The binder covers a surface formed by an exposed loop, the hydrophobic face of the neighboring strands and part of the C-terminal tail of its target, a type II toxin-antitoxin system RelE/ParE family toxin from an unclassified Reichenbachiella.

Target sequence: MALQVNWSPLAQDKRKSILAFWIENNGDHSYSLKFNSLFKEATTQLSKFPYIGRPSDIPGVRIKIVRDYLLFYEDTKFTIEILTIWDSRQDPTNLKIDS

Starting antibody Fv: VH: QVQLVQSGAEMKKPGSSVKVSCKASGGSINIGGIDWVRQAPGQGLEWMGGITPVIDRTKYAEKFQGRLTITADRATNTAYMELSSLRFEDTAIYYCARLIRVSDSPEDSGYWGQGTLVTVSS VL: DIVMTQSPLSLPVTPGEPASISCRSNQSLLNPDGISQLNWYLQRPGQSPQVLIYFGFNRAPGVPDRFSGSGSGTDFTLKISRVEAEDVGVYYCMQNVQYPFTFGPGTKVDIK

Structure prediction before any mutation:
């Protein structure tokens, strides 16, 4: 049975900013719609398979890679909590996560 | 190389508060976060709490819950701890440290500030 | 809370000889991926702690190869293959597998 997916206020703000960025940069909605679909696909997968994300050193927190973005999340008994979305290109110290 | 520089020593009276700063350079506090560890005279290391700004998480050891506040200012790359209702037994050296790795970069964690002596006396 | 213990608490050493420090936890330090989240720090006299070993056996940058970590789960060992004068200080183990993070009581290493 799939777990319920919850988005934190921070994660919702990050998602909105990412989608707005792609509208601004591309002049249309094509990449924005694509990334919205990719985030939905990723969180649906996590709802069914909570442990497929890569571990992090933050206790209880895993990372799901979506193209150049990192979804930080944790699972509870009943939920998947999407904590934030991080653009891996903004911090060179995260380059190895994409490999 | 990450460096953590803390604010200077403080002399405080019982019942007051202290705020200690921890400015990072050479790396962002957003990803690696900052933990606070104290050491009373002649004693070992005691984890007080920590902040992990990338996921908007703050954690406190139970004994400090209610009187310890940890914050971070991403614009200045600085973390803070504020301990209220000070007691004589809060006399200690307070360290900030990066105890959590968020990436596998060796430059990202394991560094400690120089420590801030807080003395609580009448 | 995870309780960390260390043995011995005091370790007089002769320069040039090996030294070994034990750390034990009352619960497994294995994370869900099978990695033991056990770290070792050295606090030299009058200084801040510095990281030596993270996650059981990984030497931090700039740490000499005479330091090595081993063990898994609940039992861990820090070894110094040949003690030098600058190795004097208090050695702490620490777990960051779950909150609250907890330290061992420390092992004071001193020259005989």
């Amino acid at each position: 049975m799939a777990l319920q997916v919850n988005w934190s206020p921070l994660a919702q703000d990050k998602r909105k900013s990412i989608l707005a960025f792609w509208i601004e940069n591309n002049g249309d909605h094509s990449y924005s719609l694509k990334f919205n679909s990719l985030f939905k696909e990723a969180t649906t997968q996590l709802s069914k398979f909570p442990y497929i994300g890569r571990p992090s050193d933050i206790p209880g927190v895993r990372i799901k890679i979506v193209r150049d973005y990192l979804l930080f999340y944790e699972d509870t008994k009943f939920t998947i909590e999407i904590l934030t979305i991080w653009d891996s290109r903004q911090d060179p110290t995260n380059l190895k996560i994409d490999s | 190389q990450v460096q953590l520089v803390q604010s200077g020593a403080e002399m405080k009276k019982p019942g007051s508060s202290v705020k200690v700063s921890c400015k990072a350079s050479g790396g962002s506090i957003n990803i690696g976060g900052i933990d606070w560890v104290r050491q009373a005279p002649g004693q070992g290391l005691e984890w007080m709490g920590g902040i992990t700004p990338v996921i908007d998480r703050t954690k406190y050891a139970e004994k400090f819950q209610g009187r310890l506040t940890i914050t971070a200012d991403r614009a200045t790359n600085t973390a803070y701890m504020e301990l209220s209702s000070l007691r004589f037994e809060d006399t200690a050296i307070y360290y900030c440290a990066r105890l959590i790795r968020v990436s596998d970069s060796p430059e990202d964690s394991g560094y400690w500030g120089q420590g801030t002596l807080v003395t609580v006396s009448s | 809370d995870i309780v960390m213990t260390q043995s011995p608490l005091s370790l007089p050493v002769t320069p040039g000889e090996p030294a070994s420090i034990s750390c034990r936890s009352n619960q497994s330090l294995l994370n869900p991926d099978g990695i033991s989240q056990l770290n070792w720090y050295l606090q030299r006299p009058g200084q801040s702690p510095q990281v030596l070993i993270y996650f059981g056996f990984n030497r931090a940058p700039g740490v000499p190869d005479r330091f090595s970590g081993s063990g898994s789960g609940t039992d861990f060992t820090l070894k110094i293959s040949r003690v030098e004068a600058e190795d004097v200080g208090v050695y702490y183990c620490m777990q960051n597998v779950q909150y609250p993070f907890t330290f061992g009581p420390g092992t004071k290493v001193d020259i005989k």

Binder residues are marked HC (heavy chain) or LC (light chain), and unmarked residues belong to the target. Numbering is sequential along each chain. All structures and effects here come from computation, and none has been measured. Each trial modifies the best design so far and is compared with it.

## Trial 1: LC 35

Problem. LC I35, in CDR-L1, has no steady target contact. What does LC I35K do?

Solution. The mutation is expected to help and is kept. The lysine makes no steady contact either, and HC V102 loses its packing on F72, so the contacts do not explain the gain.

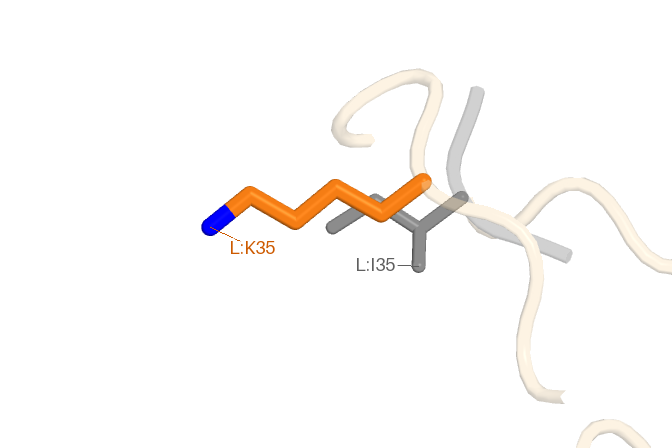
LC I35K, with the old side chain gray and the new one orange; target residues are blue in close-ups, but none is near enough to appear here. In every panel, a dashed line is a polar contact in that particular model; the text goes by what most predictions agree on, which may be fewer bonds.

## Trial 2: HC 98 and LC 32

Problem. HC R98 in CDR-H3 grazes T93, and LC P32 in CDR-L1 packs on R62. How does HC R98T + LC P32W fare?

Solution. It comes out far behind in the prediction, with no reliable binding pose, and is dropped. Replacing a compact, rigid proline with tryptophan could distort CDR-L1, but losing the arginine may matter too.

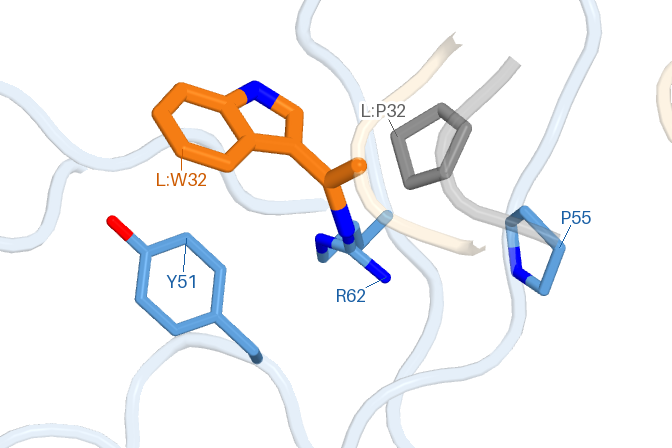
LC P32W with Y51, P55 and R62.

## Trial 3: HC 101, HC 103 and LC 33

Problem. The backbone of HC R101 hydrogen-bonds to D57, on which this residue also packs. HC S103 brushes N94, L95 and K96, and LC D33 packs on P55. What follows from HC R101P + HC S103N + LC D33R?

Solution. The set is predicted to destabilize the complex severely and is discarded. No dependable pose emerges. Proline cannot donate a backbone hydrogen bond, and LC R33 might repel nearby R62, but neither cause is isolated.

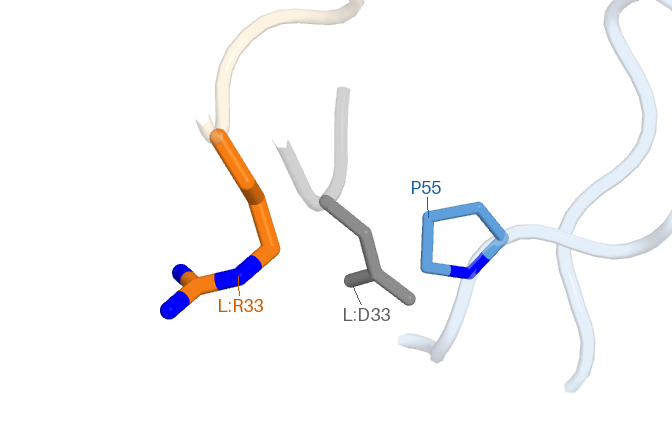
LC D33R near P55, with the variant laid onto the earlier design's pose.

## Trial 4: LC 32 and LC 33

Problem. LC P32 rests on R62 and LC D33 on P55. What is the effect of LC P32V + LC D33E?

Solution. The predicted effect is strongly negative, the pose is uncertain, and the pair is rejected. The negative charge is preserved, so the shape of this turn may be what matters.

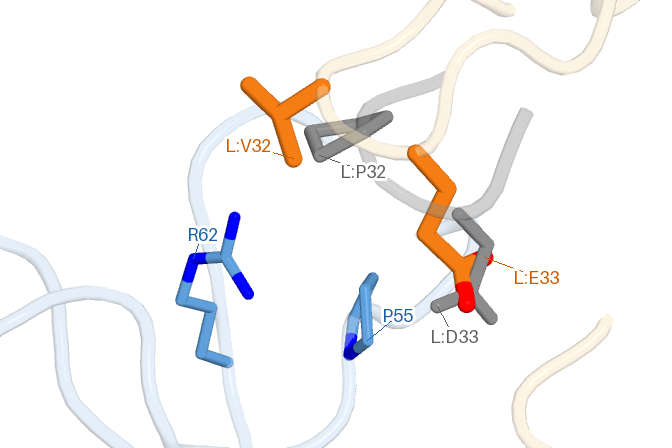
LC P32V + LC D33E with P55 and R62.

## Trial 5: HC 101, LC 33 and LC 101

Problem. HC R101 engages D57, LC D33 lies against P55, and LC F101 in CDR-L3 packs on P59. What happens with HC R101G + LC D33P + LC F101A?

Solution. These mutations are expected to hurt greatly and are dropped. The binder cannot be placed with confidence. All three remove side chains that touch the same target loop, and glycine and proline also alter backbone flexibility, so the blame could lie with any of them.

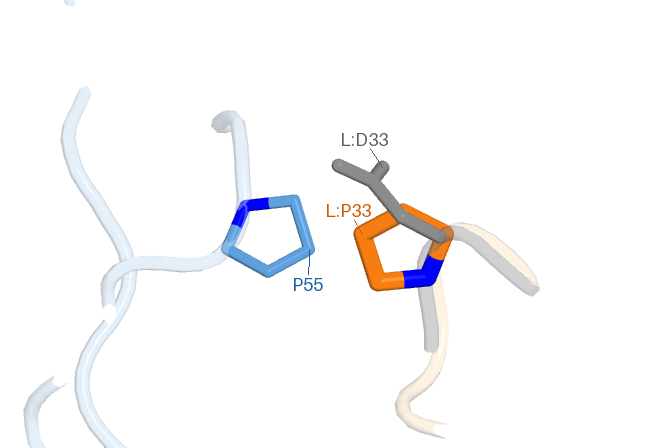
LC D33P beside P55, with the variant superimposed on the earlier design's pose.

## Trial 6: HC 101 and LC 32

Problem. HC R101 sits against D57 and LC P32 against R62. How does HC R101H + LC P32W compare?

Solution. It falls far behind in the prediction, lacks a trustworthy pose and is set aside. LC P32W has now fared badly with two different partners, which casts suspicion on it without clearing either partner.

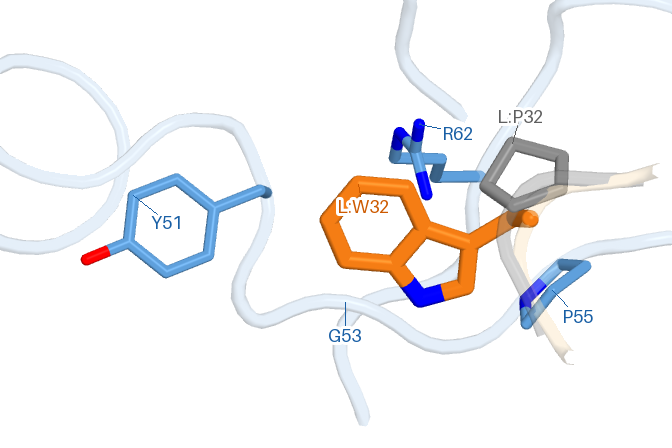
LC P32W among Y51, G53, P55 and R62.

## Trial 7: HC 55

Problem. HC I55 in CDR-H2 packs on the strand residues F72 and L83. What does HC I55Y do?

Solution. This mutation alone is predicted to destabilize the complex greatly, leaving no convincing pose, so isoleucine stays. The hydrophobic site probably fits a branched aliphatic side chain but has no room for a long ring with a polar tip.

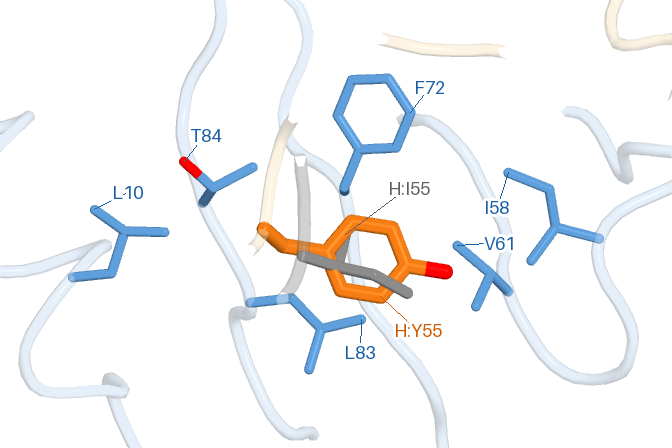
HC I55Y with L10, I58, V61, F72, L83 and T84.

## Trial 8: HC 52, HC 101 and HC 103

Problem. HC T52 in CDR-H2 packs on I58, HC R101 meets D57, and HC S103 skims the tail. What comes of HC T52L + HC R101I + HC S103Y?

Solution. The predicted effect is very negative, and the set is discarded. With no reliable pose to inspect, crowding from the larger leucine and tyrosine is only a guess, as is a cost from losing the arginine.

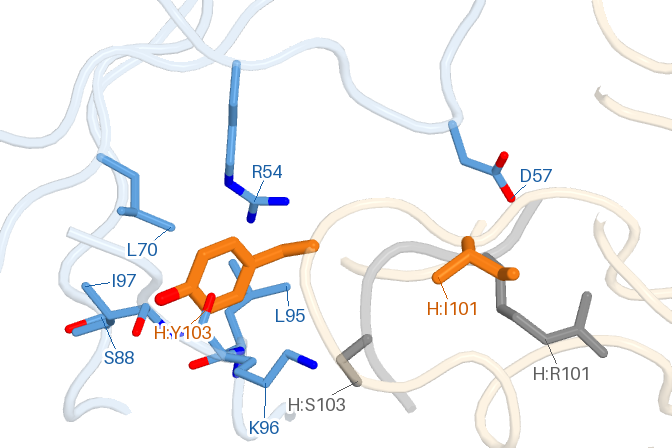
HC S103Y + HC R101I near R54, D57, L95 and K96, with the variant overlaid on the earlier design's pose.

## Trial 9: HC 52, HC 100 and LC 32

Problem. HC T52 contacts I58, HC I100 in CDR-H3 packs on D57 and I58, and LC P32 contacts R62. How does HC T52L + HC I100F + LC P32S perform?

Solution. It is expected to hurt badly, gives no credible pose and is rejected. Two enlarged side chains may compete for space around I58, while serine may loosen CDR-L1.

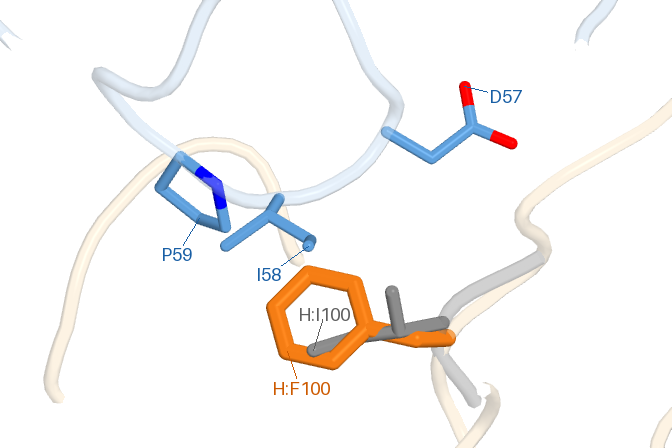
HC I100F with D57, I58 and P59.

## Trial 10: LC 31 and LC 55

Problem. LC N31 in CDR-L1 has no steady target contact, and LC F55 in CDR-L2 packs on D57. What does LC N31R + LC F55Y do?

Solution. The pair comes out far ahead in the prediction and is carried forward. LC R31 packs on P55 and forms a salt bridge with D57, while LC Y55 keeps the ring packing and adds a hydrogen bond to D57. Giving this carboxylate charged and polar partners probably outweighs two costs: HC R57 loses its hydrogen bond to the P59 backbone, and HC D104 approaches the like-charged D98.

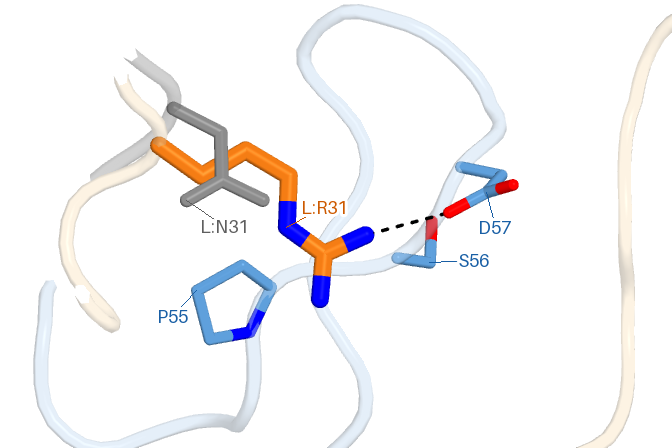
LC N31R with P55, S56 and D57.

## Trial 11: HC 57 and HC 101

Problem. HC R57 in CDR-H2 forms a salt bridge with E74, and HC R101 packs on D57 and bonds to it through the backbone. What results from HC R57K + HC R101F?

Solution. The pair is predicted to destabilize the complex markedly and is dropped. Lysine keeps the salt bridge, but phenylalanine hardly reaches D57. The pose shifts, taking HC I31 off W86 and L95, and HC I100 off I58. HC R101F is the likelier cause, since every variant replacing that arginine has fared badly, though always alongside other mutations.

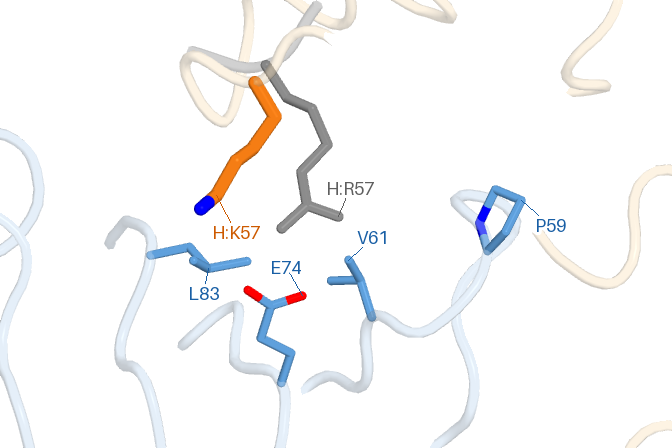
HC R57K with P59, V61, E74 and L83.

## Trial 12: HC 102 and LC 96

Problem. HC V102 in CDR-H3 packs on L95, and LC N96 in CDR-L3 only brushes D57 and P59. How does HC V102L + LC N96K fare?

Solution. The predicted effect is positive, and both are kept. The longer leucine reaches I58, and the lysine forms a salt bridge with D57. LC Q37 also gains a hydrogen bond to D57, while HC R101 stops packing on it. Better hydrophobic fit, charge pairing or both could explain the gain.

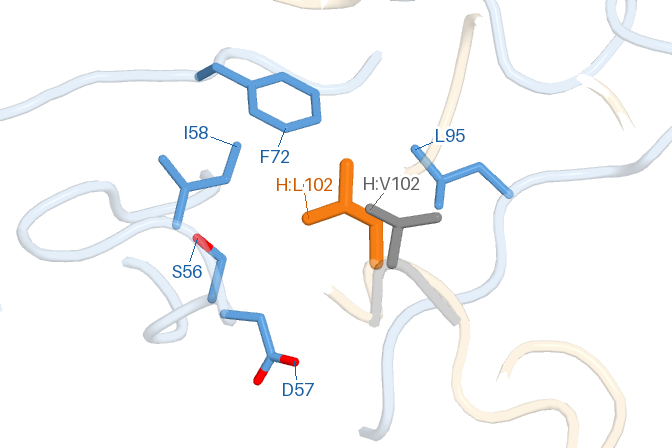
HC V102L with S56, D57, I58, F72 and L95.

## Trial 13: HC 105 and LC 55

Problem. HC S105 in CDR-H3 has no steady contact, while LC Y55 packs on D57 and hydrogen-bonds to it. What does HC S105Q + LC Y55F change?

Solution. It comes out about level in the prediction and is not adopted. Glutamine grazes K96, phenylalanine keeps only a faint contact with D57, and LC R31 loses packing on S56. The tyrosine hydroxyl seems dispensable, perhaps because D57 has other partners.

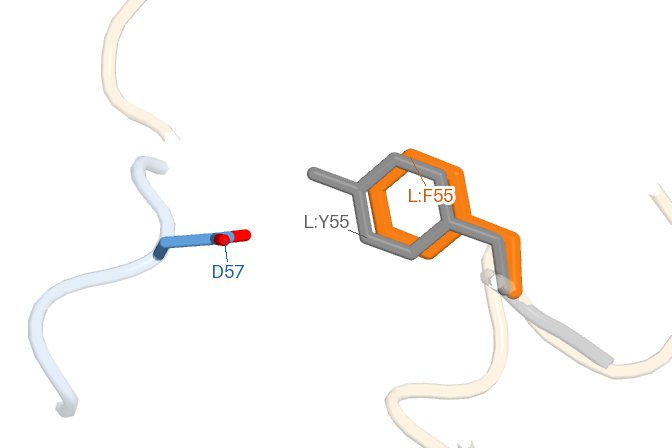
LC Y55F beside D57.

## Trial 14: HC 104 and LC 55

Problem. HC D104 in CDR-H3 hydrogen-bonds to the backbones of K96 and D98 but lies near the negative charge of D98. LC Y55 bonds to D57. What is the effect of HC D104A + LC Y55F?

Solution. The predicted effect is roughly neutral, and neither is kept. Alanine retains the backbone-to-backbone bond with K96 and sheds both the D98 bond and the repulsion, which may cancel. Phenylalanine again gives up the D57 bond, hinting that LC R31 supplied much of the gain in trial 10.

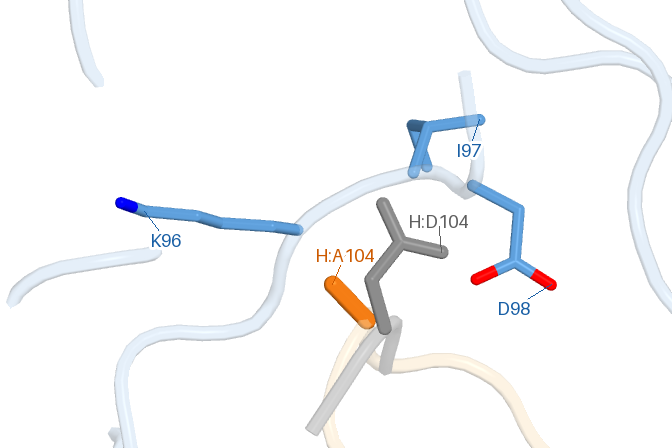
HC D104A with K96, I97 and D98.

## Trial 15: HC 100

Problem. HC I100 packs on D57 and I58. What does HC I100S do?

Solution. It is expected to hurt, so isoleucine remains. Serine loses I58 and scarcely meets D57. HC S103 gains packing on K96, but HC V54 loses it on F72, LC R31 on S56 and LC Y55 on D57. The isoleucine's hydrophobic bulk probably helps seat the target loop between the chains.

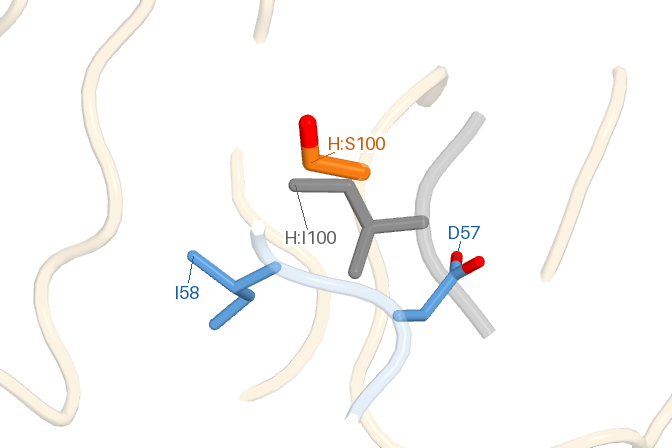
HC I100S with D57 and I58.

## Trial 16: HC 54 and LC 31

Problem. HC V54 in CDR-H2 packs on F72 and W86. LC R31 packs on P55 and S56, bonds to the S56 backbone and pairs with D57. How does HC V54D + LC R31Q compare?

Solution. It lands far behind in the prediction and is discarded. Aspartate leaves the aromatic residues for L10 and a salt bridge with K14, while glutamine merely grazes P55. HC D108 gains T93, but HC T52 loses I58, HC I55 loses F72 and LC P32 loses R62. The new contacts apparently cannot repay the combined loss of hydrophobic packing and the arginine's interactions.

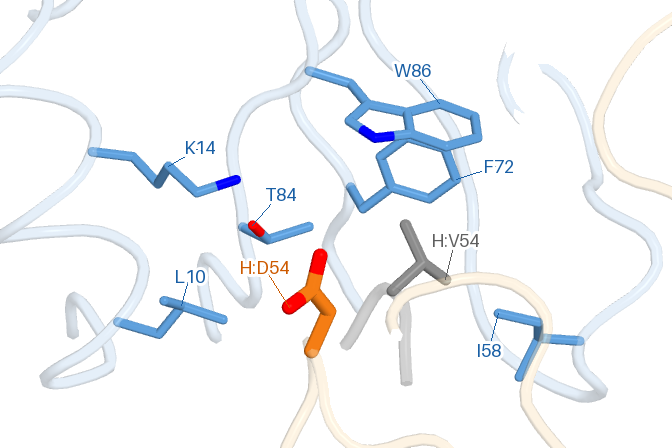
HC V54D with L10, K14, I58, F72, T84 and W86.

## Trial 17: HC 53, HC 56 and HC 105

Problem. In CDR-H2, HC P53 has no steady contact and HC D56 lightly touches L10 on a helix. HC S105 has no steady contact either. What follows from HC P53L + HC D56E + HC S105Q?

Solution. The set is predicted to stabilize the complex and is carried forward. The longer glutamate packs on L10, glutamine skims T93, N94 and K96, and leucine makes no steady contact. LC K96 also gains packing on D57. Since HC S105Q was part of a neutral pair earlier, the CDR-H2 changes may matter more, though neither is tested alone.

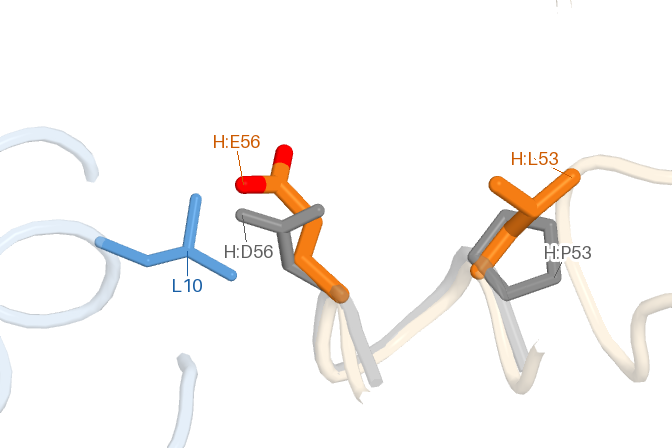
HC D56E + HC P53L with L10.

## Trial 18: HC 54 and LC 55

Problem. HC V54 rests on F72 and W86, and LC Y55 packs on and bonds to D57. What does HC V54I + LC Y55K do?

Solution. It is expected to make little difference and is not retained. Isoleucine keeps both aromatic contacts, whereas lysine only grazes D57. HC I100 loses I58, and LC R31 loses its salt bridge, at surprisingly little cost. Another positive charge near D57 may simply compete with those already there.

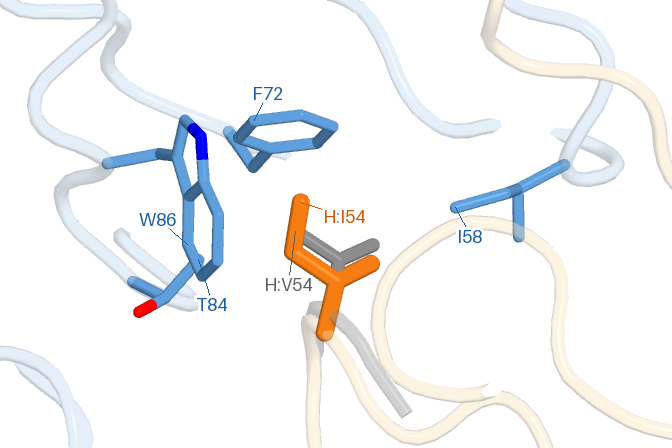
HC V54I with I58, F72, T84 and W86.

## What the target wants

The best design overall comes from trial 17 and is far ahead of the start in the prediction, with a confidently modelled interface. It carries HC P53L + HC D56E + HC V102L + HC S105Q + LC N31R + LC I35K + LC F55Y + LC N96K.

Final sequence: VH: QVQLVQSGAEMKKPGSSVKVSCKASGGSINIGGIDWVRQAPGQGLEWMGGITLVIERTKYAEKFQGRLTITADRATNTAYMELSSLRFEDTAIYYCARLIRLSDQPEDSGYWGQGTLVTVSS VL: DIVMTQSPLSLPVTPGEPASISCRSNQSLLRPDGKSQLNWYLQRPGQSPQVLIYYGFNRAPGVPDRFSGSGSGTDFTLKISRVEAEDVGVYYCMQKVQYPFTFGPGTKVDIK

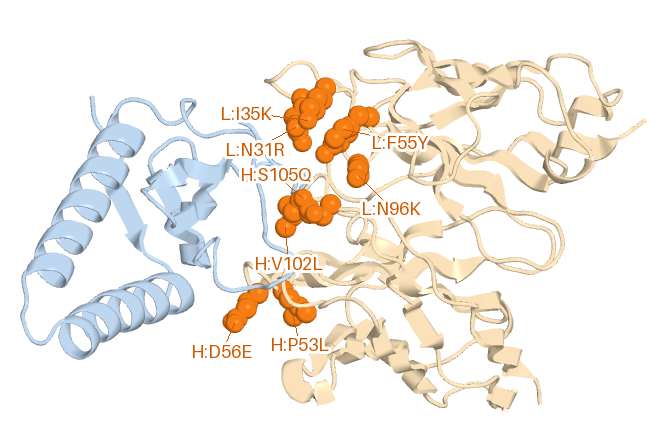
The whole final complex, with the target pale blue, the binder pale orange and the side chains that differ from the start as orange spheres.

The predictions favor surrounding D57 with positive charges and hydrogen-bond donors: LC R31 and LC K96, supported by LC Q37, LC Y55 and the backbone of HC R101. LC 55 appears tolerant of substitution. HC R57 supplies another salt bridge, to E74.

They also favor medium-sized aliphatic side chains against I58, F72, L83, W86 and L95: isoleucine at HC 31, HC 55 and HC 100, valine or isoleucine at HC 54, and leucine at HC 102. LC Y99 and LC F101 cover P59 with aromatic rings, and HC E56 reaches L10.

The clearest things to avoid are tyrosine at HC 55 and serine at HC 100, each unfavorable on its own. The predictions also argue against aspartate at HC 54 and against replacing HC T52, HC R101, LC R31, LC P32 or LC D33, although that evidence comes only from combined mutations.